Mutating a minibinder against a pentapeptide repeat protein

The binder covers a patch of short strands and adjoining loops on a pentapeptide repeat-containing protein from Synechococcales. Exposed valine, phenylalanine and methionine side chains fill the middle of this surface, with acidic residues around the rim. The binder, an 80-residue helical protein, meets it mainly with its second and third helices.

Target sequence: MLQPLAPAMAITAPELRGQRALQDLQPEMPGSDLQQQEFIKADLSGFNLQGSDLRGAVFNTTQLRDADLRGADLEDVVAFASRFDGADLRDAVFRNAMLMQSRFSEARIDGADFSDAVLDLPQQKALCQRASGVNSRTGVSTRDSLACR

Starting binder: MTNEELSKKIEEYLKELSEKADILEKNPFDAKTLKQARKILRKIVGLYFEKLRNEPDNPEIIKELREVLKKYKGPLFDGQ

Backbone model:
């Protein structure tokens, strides 16, 4: 038994995922298992990733403009120079994420959980100006998770 | 920069970061040193991403970055 079965509807095992498979991603991928996937200069703008498991994913210079990430699990994500502008991040979980040089202009963040996330200070301040709600999975308020004043 | 040059730069910053971490272990509320250490870690992360862009198929680059983050991110950023 080298690996457990993924949740009931998934066949793919983590060690079988290739980075080239990301070029074949479909715009409609709700509930996808994308753990530890590396996105390098990827364009996921407008993608439906609602409820997807992105834990430990890497976003390097990746476009996520207007992507639907509602309820996605982005715990432990490492993002660099990536754009979440206009993305729907409601109820997303960014716990422990590193979100450096990444932009969140006009992102919808109601209920997003940024606990222990590292953001550039200007982005954290901008997110705090519109932070509201409580994450339905973790129970943490978005304002508390960003350490807003 | 080549990845060899980037690795040398990362090693230099990691040495400096280790020195700041030693200071913070003794003086955990030294805000100036904490700010300096945070800045150094951010530079290190940026250099690892540059290495990854030069060698996208090298799994050791992300593995090394995760080890650095495991060691330093919590003490420098978590819990406030």
């Amino acid at each position: 038994m080298l690996q457990p079965l993924a949740p009931a509807m998934a066949i793919t095992a983590p060690e079988l995922r290739g980075q080239r498979a990301l070029q074949d991603l479909q715009p409609e991928m709700p509930g996808s298992d994308l753990q530890q996937q590396e996105f390098i200069k990827a364009d996921l703008s407008g993608f439906n990733l609602q409820g997807s498991d992105l834990r430990g994913a890497v976003f390097n210079t990746t476009q996520l403009r207007d992507a639907d990430l509602r309820g996605a699990d982005l715990e432990d994500v490492v993002a660099f120079a990536s754009r979440f502008d206009g993305a729907d991040l409601r109820d997303a979980v960014f716990r422990n994420a590193m979100l450096m040089q990444s932009r969140f202009s006009e992102a919808r963040i109601d209920g997003a959980d940024f606990s222990d996330a590292v953001l550039d200070l200007p982005q954290q301040k901008a997110l705090c100006q519109r932070a509201s709600g409580v994450n339905s999975r973790t129970g943490v308020s978005t304002r508390d998770s960003l350490a807003c004043r | 920069m080549t990845n060899e040059e980037l690795s040398k730069k990362i090693e230099e910053y990691l040495k400096e970061l280790s020195e700041k971490a030693d200071i913070l272990e003794k003086n955990p509320f030294d805000a100036k040193t904490l700010k300096q250490a945070r800045k150094i870690l951010r530079k290190i992360v940026g250099l690892y991403f540059e290495k990854l862009r030069n060698e996208p198929d090298n799994p050791e680059i992300i593995k090394e970055l995760r080890e650095v983050l495991k060691k330093y991110k919590g003490p420098l950023f978590d819990g406030q």

All structures and binding effects here are computed rather than measured. Each step mutates the parent sequence, meaning the best binder so far, and is judged against it.

1. We begin with F49W/I62V/D78E. Binder Phe49 lies against target Val58, Asn60, Val78 and Phe80, Ile62 against target Glu38 and Val58, and Asp78 beside the like-charged target Asp116. The modelled interaction gets weaker, and the binder cannot be placed reliably. Tryptophan may be too bulky for the site, though the three mutations cannot be separated.

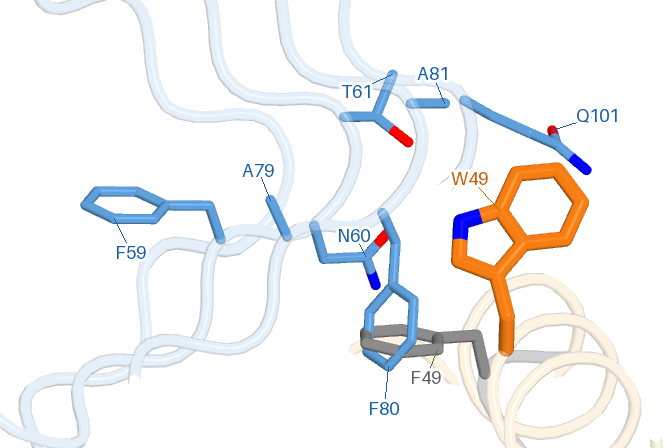
F49W near target Asn60 and Phe80, with the old side chain gray, the new one orange and target residues blue. Throughout, dashed lines are the polar contacts of just the one model drawn; the text follows the consensus of the predictions, so the two can differ.

2. In R42H/L69V, binder Arg42 starts out touching target Met100, hydrogen bonding to the Leu119 backbone and forming a salt bridge with Asp120, while binder Leu69 meets target Met98. The result is a weaker modelled interaction. Histidine keeps Met100 but offers Asp120 only a hydrogen bond, and valine still reaches Met98. The binder's tail lets go of target Asp116, so the shorter side chains may support this end less well.

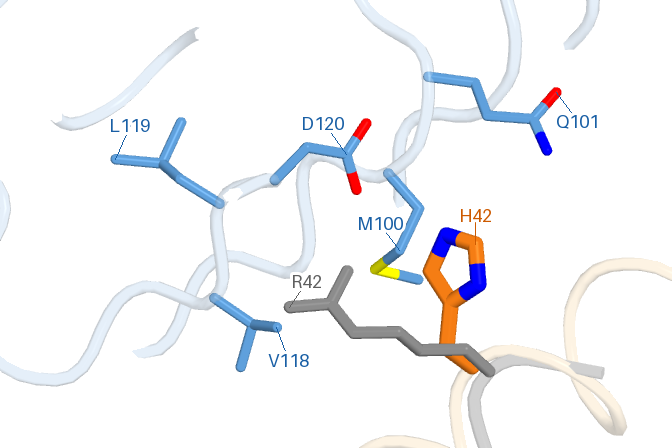
R42H with target Met100, Leu119 and Asp120.

3. P56W/F77Y changes binder Pro56, which grazes target Ile40, and Phe77, which rests on target Val118. The modelled interaction weakens. Tryptophan finds target Pro14 and tyrosine stays on Val118, but the binder loses its hydrogen bonds to target Leu119 and Asp116, which probably outweighs the new contact.

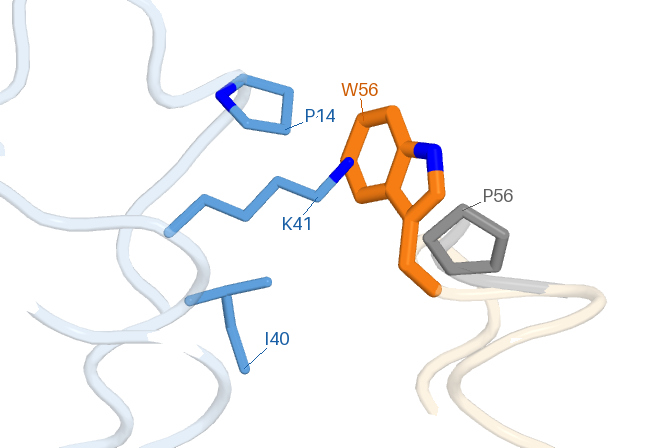
P56W with target Pro14, Ile40 and Lys41.

4. Next comes G46E/P56I/I62V. Binder Gly46 and Pro56 only brush target Phe80 and Ile40, respectively, and Ile62 spans target Glu38 and Val58. The modelled interaction is essentially unchanged, so the parent sequence stays. Glutamate now leans on Phe80 and isoleucine on target Gln19 and Ile40, but valine loses Val58 and binder Lys73 loses its hydrogen bond to target Asn96. Gains and losses seem to cancel.

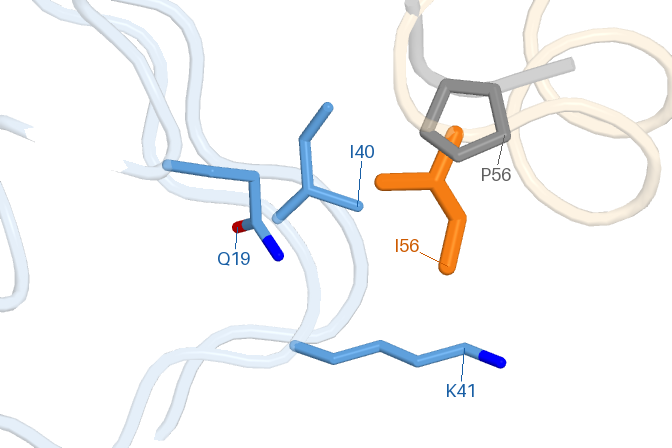
P56I with target Gln19, Ile40 and Lys41.

5. L52Y/P56K/D78R replaces binder Leu52 and Pro56, both at target Ile40, and Asp78, next to target Asp116. Here the modelled interaction gets weaker, with no dependable placement. Arginine opposite an aspartate looks attractive, but any benefit may be outweighed by putting larger, more polar side chains around Ile40.

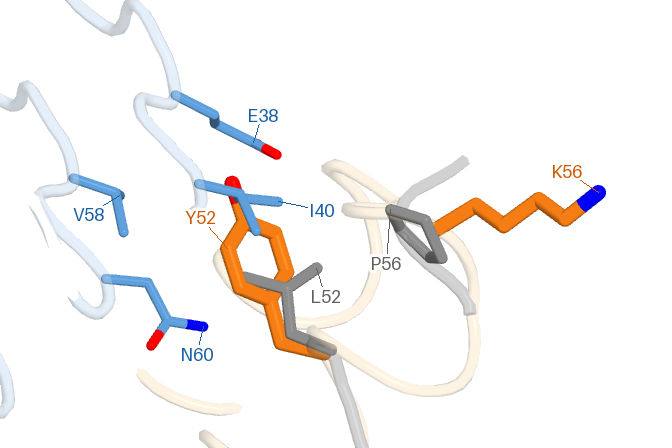
L52Y/P56K with target Glu38, Ile40 and Val58.

6. V45P/R53K/D78Y alters binder Val45, which touches target Met100, Arg53, which skims target Lys41, Asn60 and Thr61, and Asp78, beside target Asp116. The modelled interaction is weaker and the binder's position uncertain. Proline is a natural suspect, since it removes a backbone hydrogen bond within helix 2.

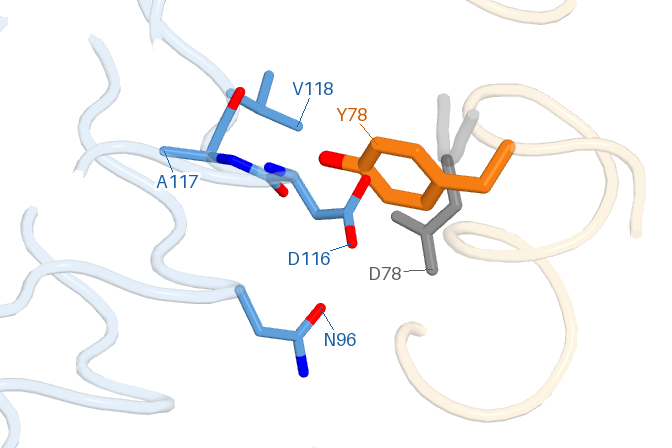
D78Y with target Asn96, Asp116 and Val118.

7. R42E/G46E/F49L takes in binder Arg42, paired with target Asp120, Gly46, near target Phe80, and Phe49, lying across target Val58, Asn60, Val78 and Phe80. The modelled interaction gets much weaker, and no clear arrangement emerges. Glu42 would face a like charge at Asp120, and leucine probably covers less surface than the ring.

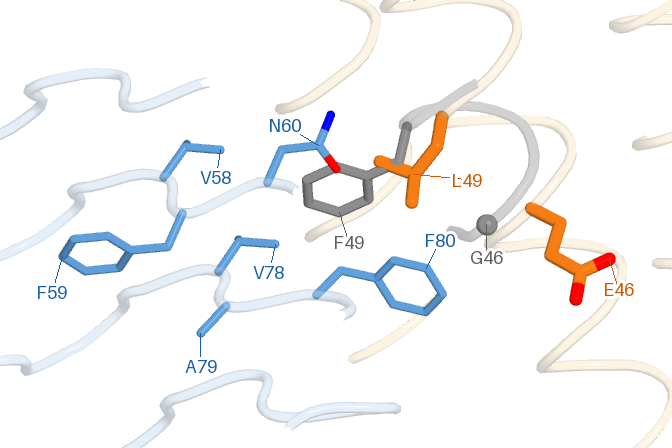
F49L/G46E with target Val58, Asn60, Val78 and Phe80.

8. In L52M/K73L/D78S, the outgoing binder residues are Leu52, on target Ile40, Asp78, by target Asp116, and Lys73, which lies along target Asn96 and Met98 and hydrogen bonds to Asn96 and the Asp116 backbone. A much weaker modelled interaction follows, without a reliable placement. Leucine cannot make lysine's side-chain hydrogen bonds, which may be part of the cost.

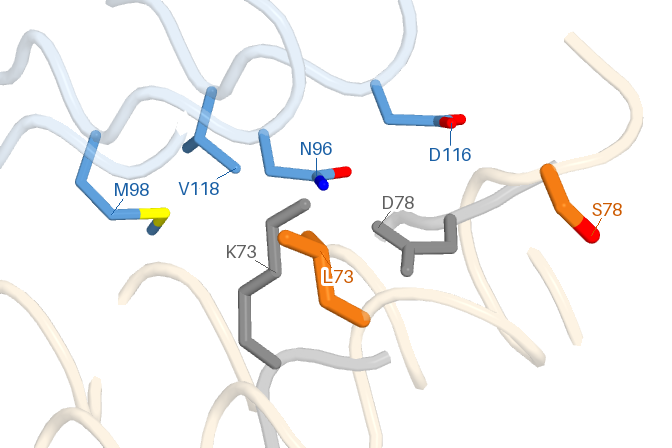
K73L/D78S with target Asn96, Met98 and Asp116.

9. A37G/V45Y/G46E works along helix 2, where binder Ala37 has no lasting target contact, Val45 touches target Met100 and Gly46 grazes target Phe80. The modelled interaction gets stronger, and this becomes the parent sequence. Tyrosine spreads over target Val78, Ala79, Phe80, Met98 and Met100, hydrogen bonding to the backbones of Ala79 and Met98. Glutamate lies against Phe80 and hydrogen bonds to target Gln101. Fuller coverage of the hydrophobic centre is the likely gain, although binder Leu52 leaves target Ile40.

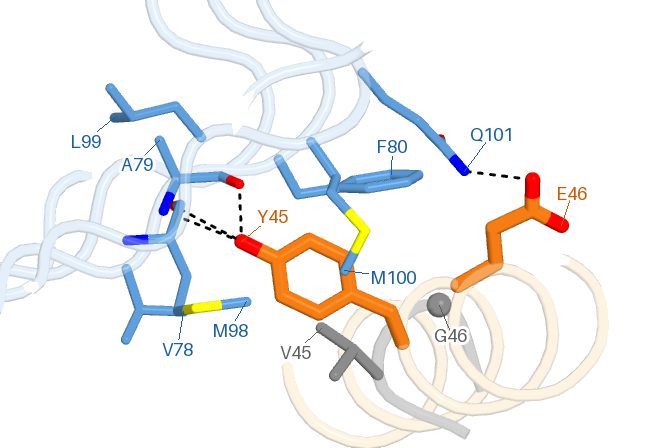
V45Y/G46E with target Val78, Ala79, Phe80, Met98, Met100 and Gln101.

10. R42Y/Y45V/D57G replaces binder Arg42, now touching target Gln101 and paired with Asp120, Tyr45, in the hydrophobic centre, and Asp57, a loop residue with no regular partner. The modelled interaction becomes much weaker, leaving the placement unresolved. In this background, nothing seems to make up for the salt bridge and the contacts of Tyr45.

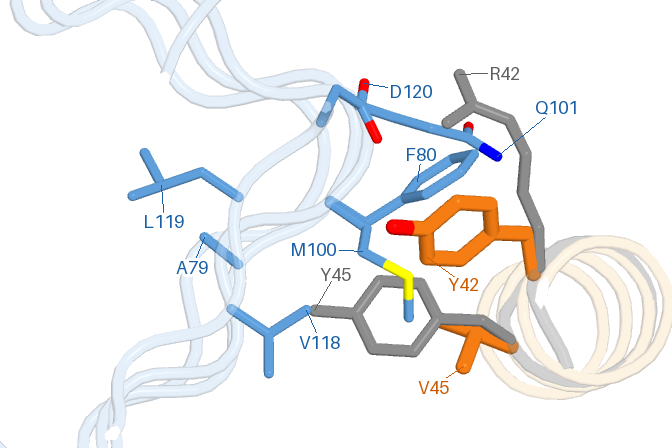
Y45V/R42Y with target Phe80, Met100, Gln101 and Asp120.

11. Q36E/Y45V changes binder Gln36, which makes no consistent target contact, and Tyr45, which spans target Val78 to Phe80, Met98 and Met100. The modelled interaction gets weaker. Valine retains only Met100, and the new glutamate stays clear of the target, so the lost ring and its hydrogen bonds are the likelier cause.

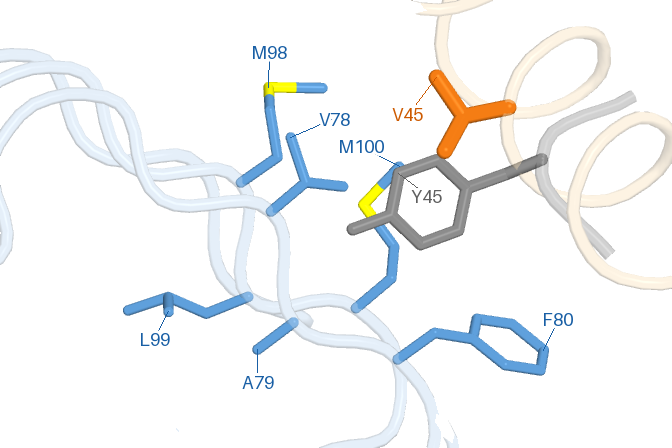
Y45V with target Val78, Phe80, Met98 and Met100.

12. In K51M/R66K, binder Lys51 has no stable partner, while Arg66 hydrogen bonds to the backbones of target Gly56 and Asp76. The modelled interaction strengthens, and both mutations are carried forward. Lysine keeps Gly56, trades Asp76 for a hydrogen bond to target Gln36, and rests against target Val78. Its slimmer end may fit better here, though an indirect effect of Met51, which stays off the target, is possible.

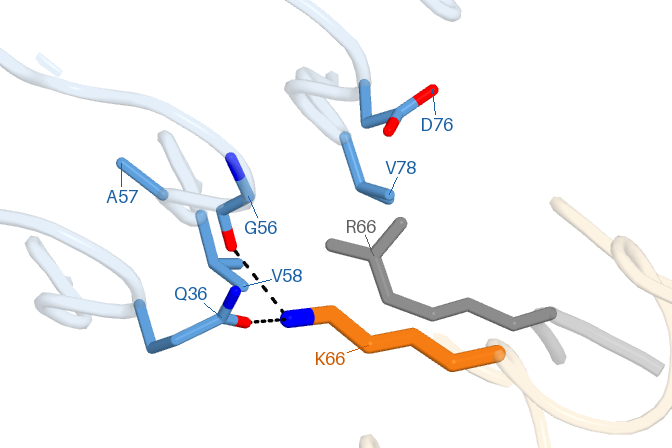
R66K with target Gln36, Gly56, Asp76 and Val78.

13. R42Y/Y45V/D57G is now applied to this parent sequence. Binder Arg42 touches target Met100 and pairs with Asp120, Tyr45 covers the hydrophobic centre, and Asp57 has no regular partner. The modelled interaction gets much stronger, and all three mutations are kept. The binder settles into a different position, with Tyr42 over target Phe80, Met100 and Gln101, Val45 on Phe80, and the Gly57 backbone hydrogen bonded to target Glu38. Binder Phe49 moves from target Val78 and Phe80 to Ile40 and Phe59, keeping Val58 and Asn60. Tyr42 appears to take over part of the role of Tyr45. Only K51M/R66K separates this variant from that of step 10, so the background matters, though the contacts do not show why.

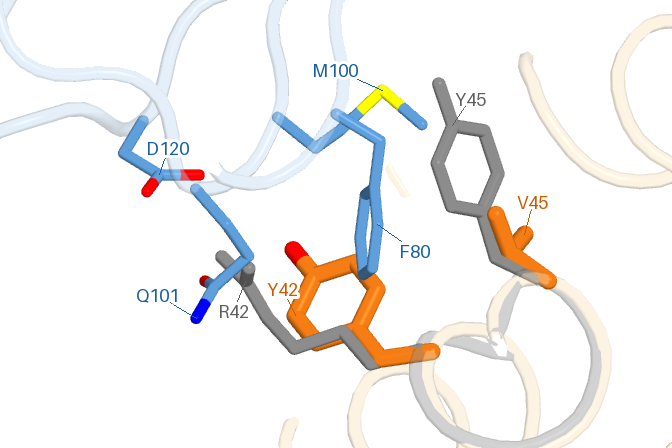
R42Y/Y45V with target Phe80, Met100, Gln101 and Asp120.

14. E4R/K63E reverses two binder charges, Glu4 in helix 1 and Lys63 in helix 3, neither in sustained contact with the target. The modelled interaction gets weaker. The replacements stay off the target too, so the contacts leave this unexplained.

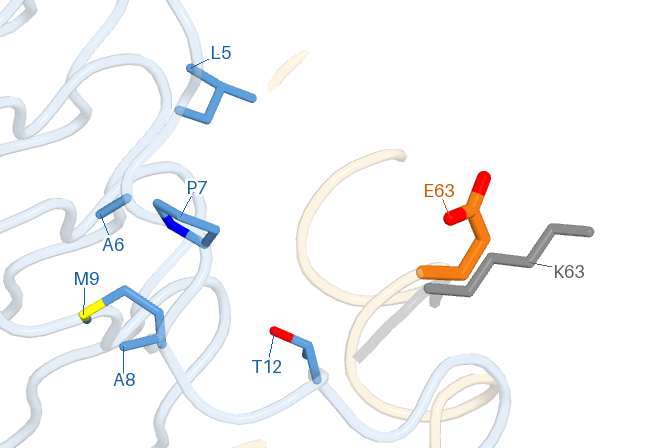
K63E with target Leu5, Pro7, Met9 and Thr12.

15. L52V/E64K/F77M changes binder Leu52, now against target Glu38, Glu64, which has no lasting target contact, and Phe77, on target Met100 and Val118. This time the modelled interaction is much weaker. The binder moves, valine only grazes Glu38, methionine trades Met100 for target Leu119, and binder Phe49 loses target Phe59. Thinner packing at both ends of the interface is a plausible cause.

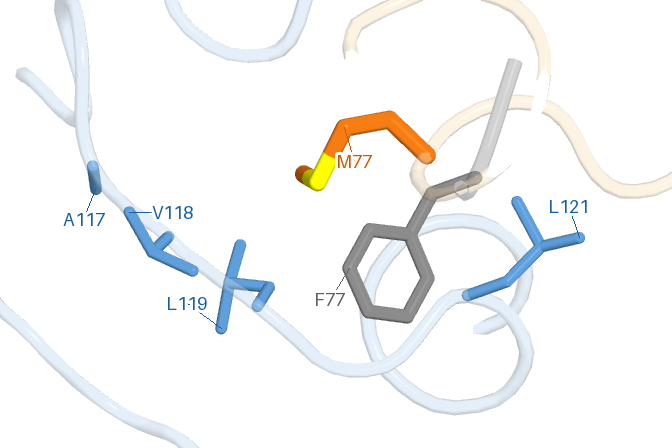
F77M with target Val118, Leu119 and Leu121.

16. F49L/L52F/L69E replaces binder Phe49, on target Ile40, Val58, Phe59 and Asn60, Leu52, on target Glu38, and Leu69, on target Val78 and Met98. The modelled interaction gets much weaker, and the binder has no well-defined position. Glutamate would bring a charge onto hydrophobic surface, and the other two mutations probably disturb the fit over the strands.

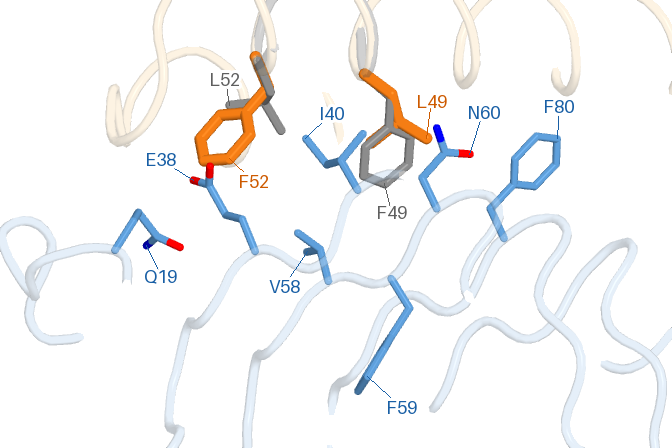
F49L/L52F with target Glu38, Ile40, Val58 and Asn60.

The best design is the one from step 13, with a confidently modelled interface and a much stronger predicted interaction than the start. It carries A37G/R42Y/G46E/K51M/D57G/R66K, with position 45 back to valine.

Final binder: MTNEELSKKIEEYLKELSEKADILEKNPFDAKTLKQGRKILYKIVELYFEMLRNEPGNPEIIKELKEVLKKYKGPLFDGQ

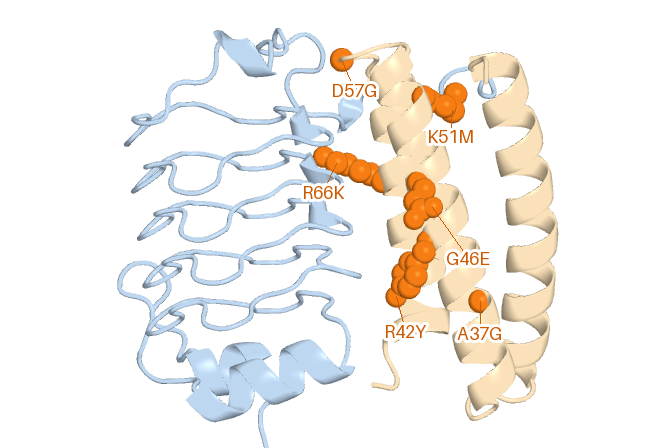
The final complex, target pale blue and binder pale orange, with side chains that differ from the start as orange spheres.

For this target, the predictions favor broad hydrophobic coverage with hydrogen bonds at the rim. They favor an aromatic ring over target Phe80 and Met100, supplied best by binder Tyr42 with Val45 and Glu46 alongside, in the background containing Met51 and Lys66. Binder Phe49 covers target Ile40 and Val58 to Asn60, flanked by Leu52 and Ile62, while binder Leu69 and Phe77 cover target Val78, Met98, Met100 and Val118. At the rim, binder Lys66 and Lys73 hydrogen bond to the backbones of target Gly56 and Asp116, and the Gly57 backbone meets target Glu38. The salt bridge to target Asp120 is dispensable.

The predictions disfavor proline in helix 2, acidic side chains at binder positions 42 and 69, and replacing binder Phe49, Leu52, Lys73, Phe77 or Asp78. Each of these was tried only alongside other mutations, so these cautions rest on combinations, and even the same combination can fare very differently in another parent sequence.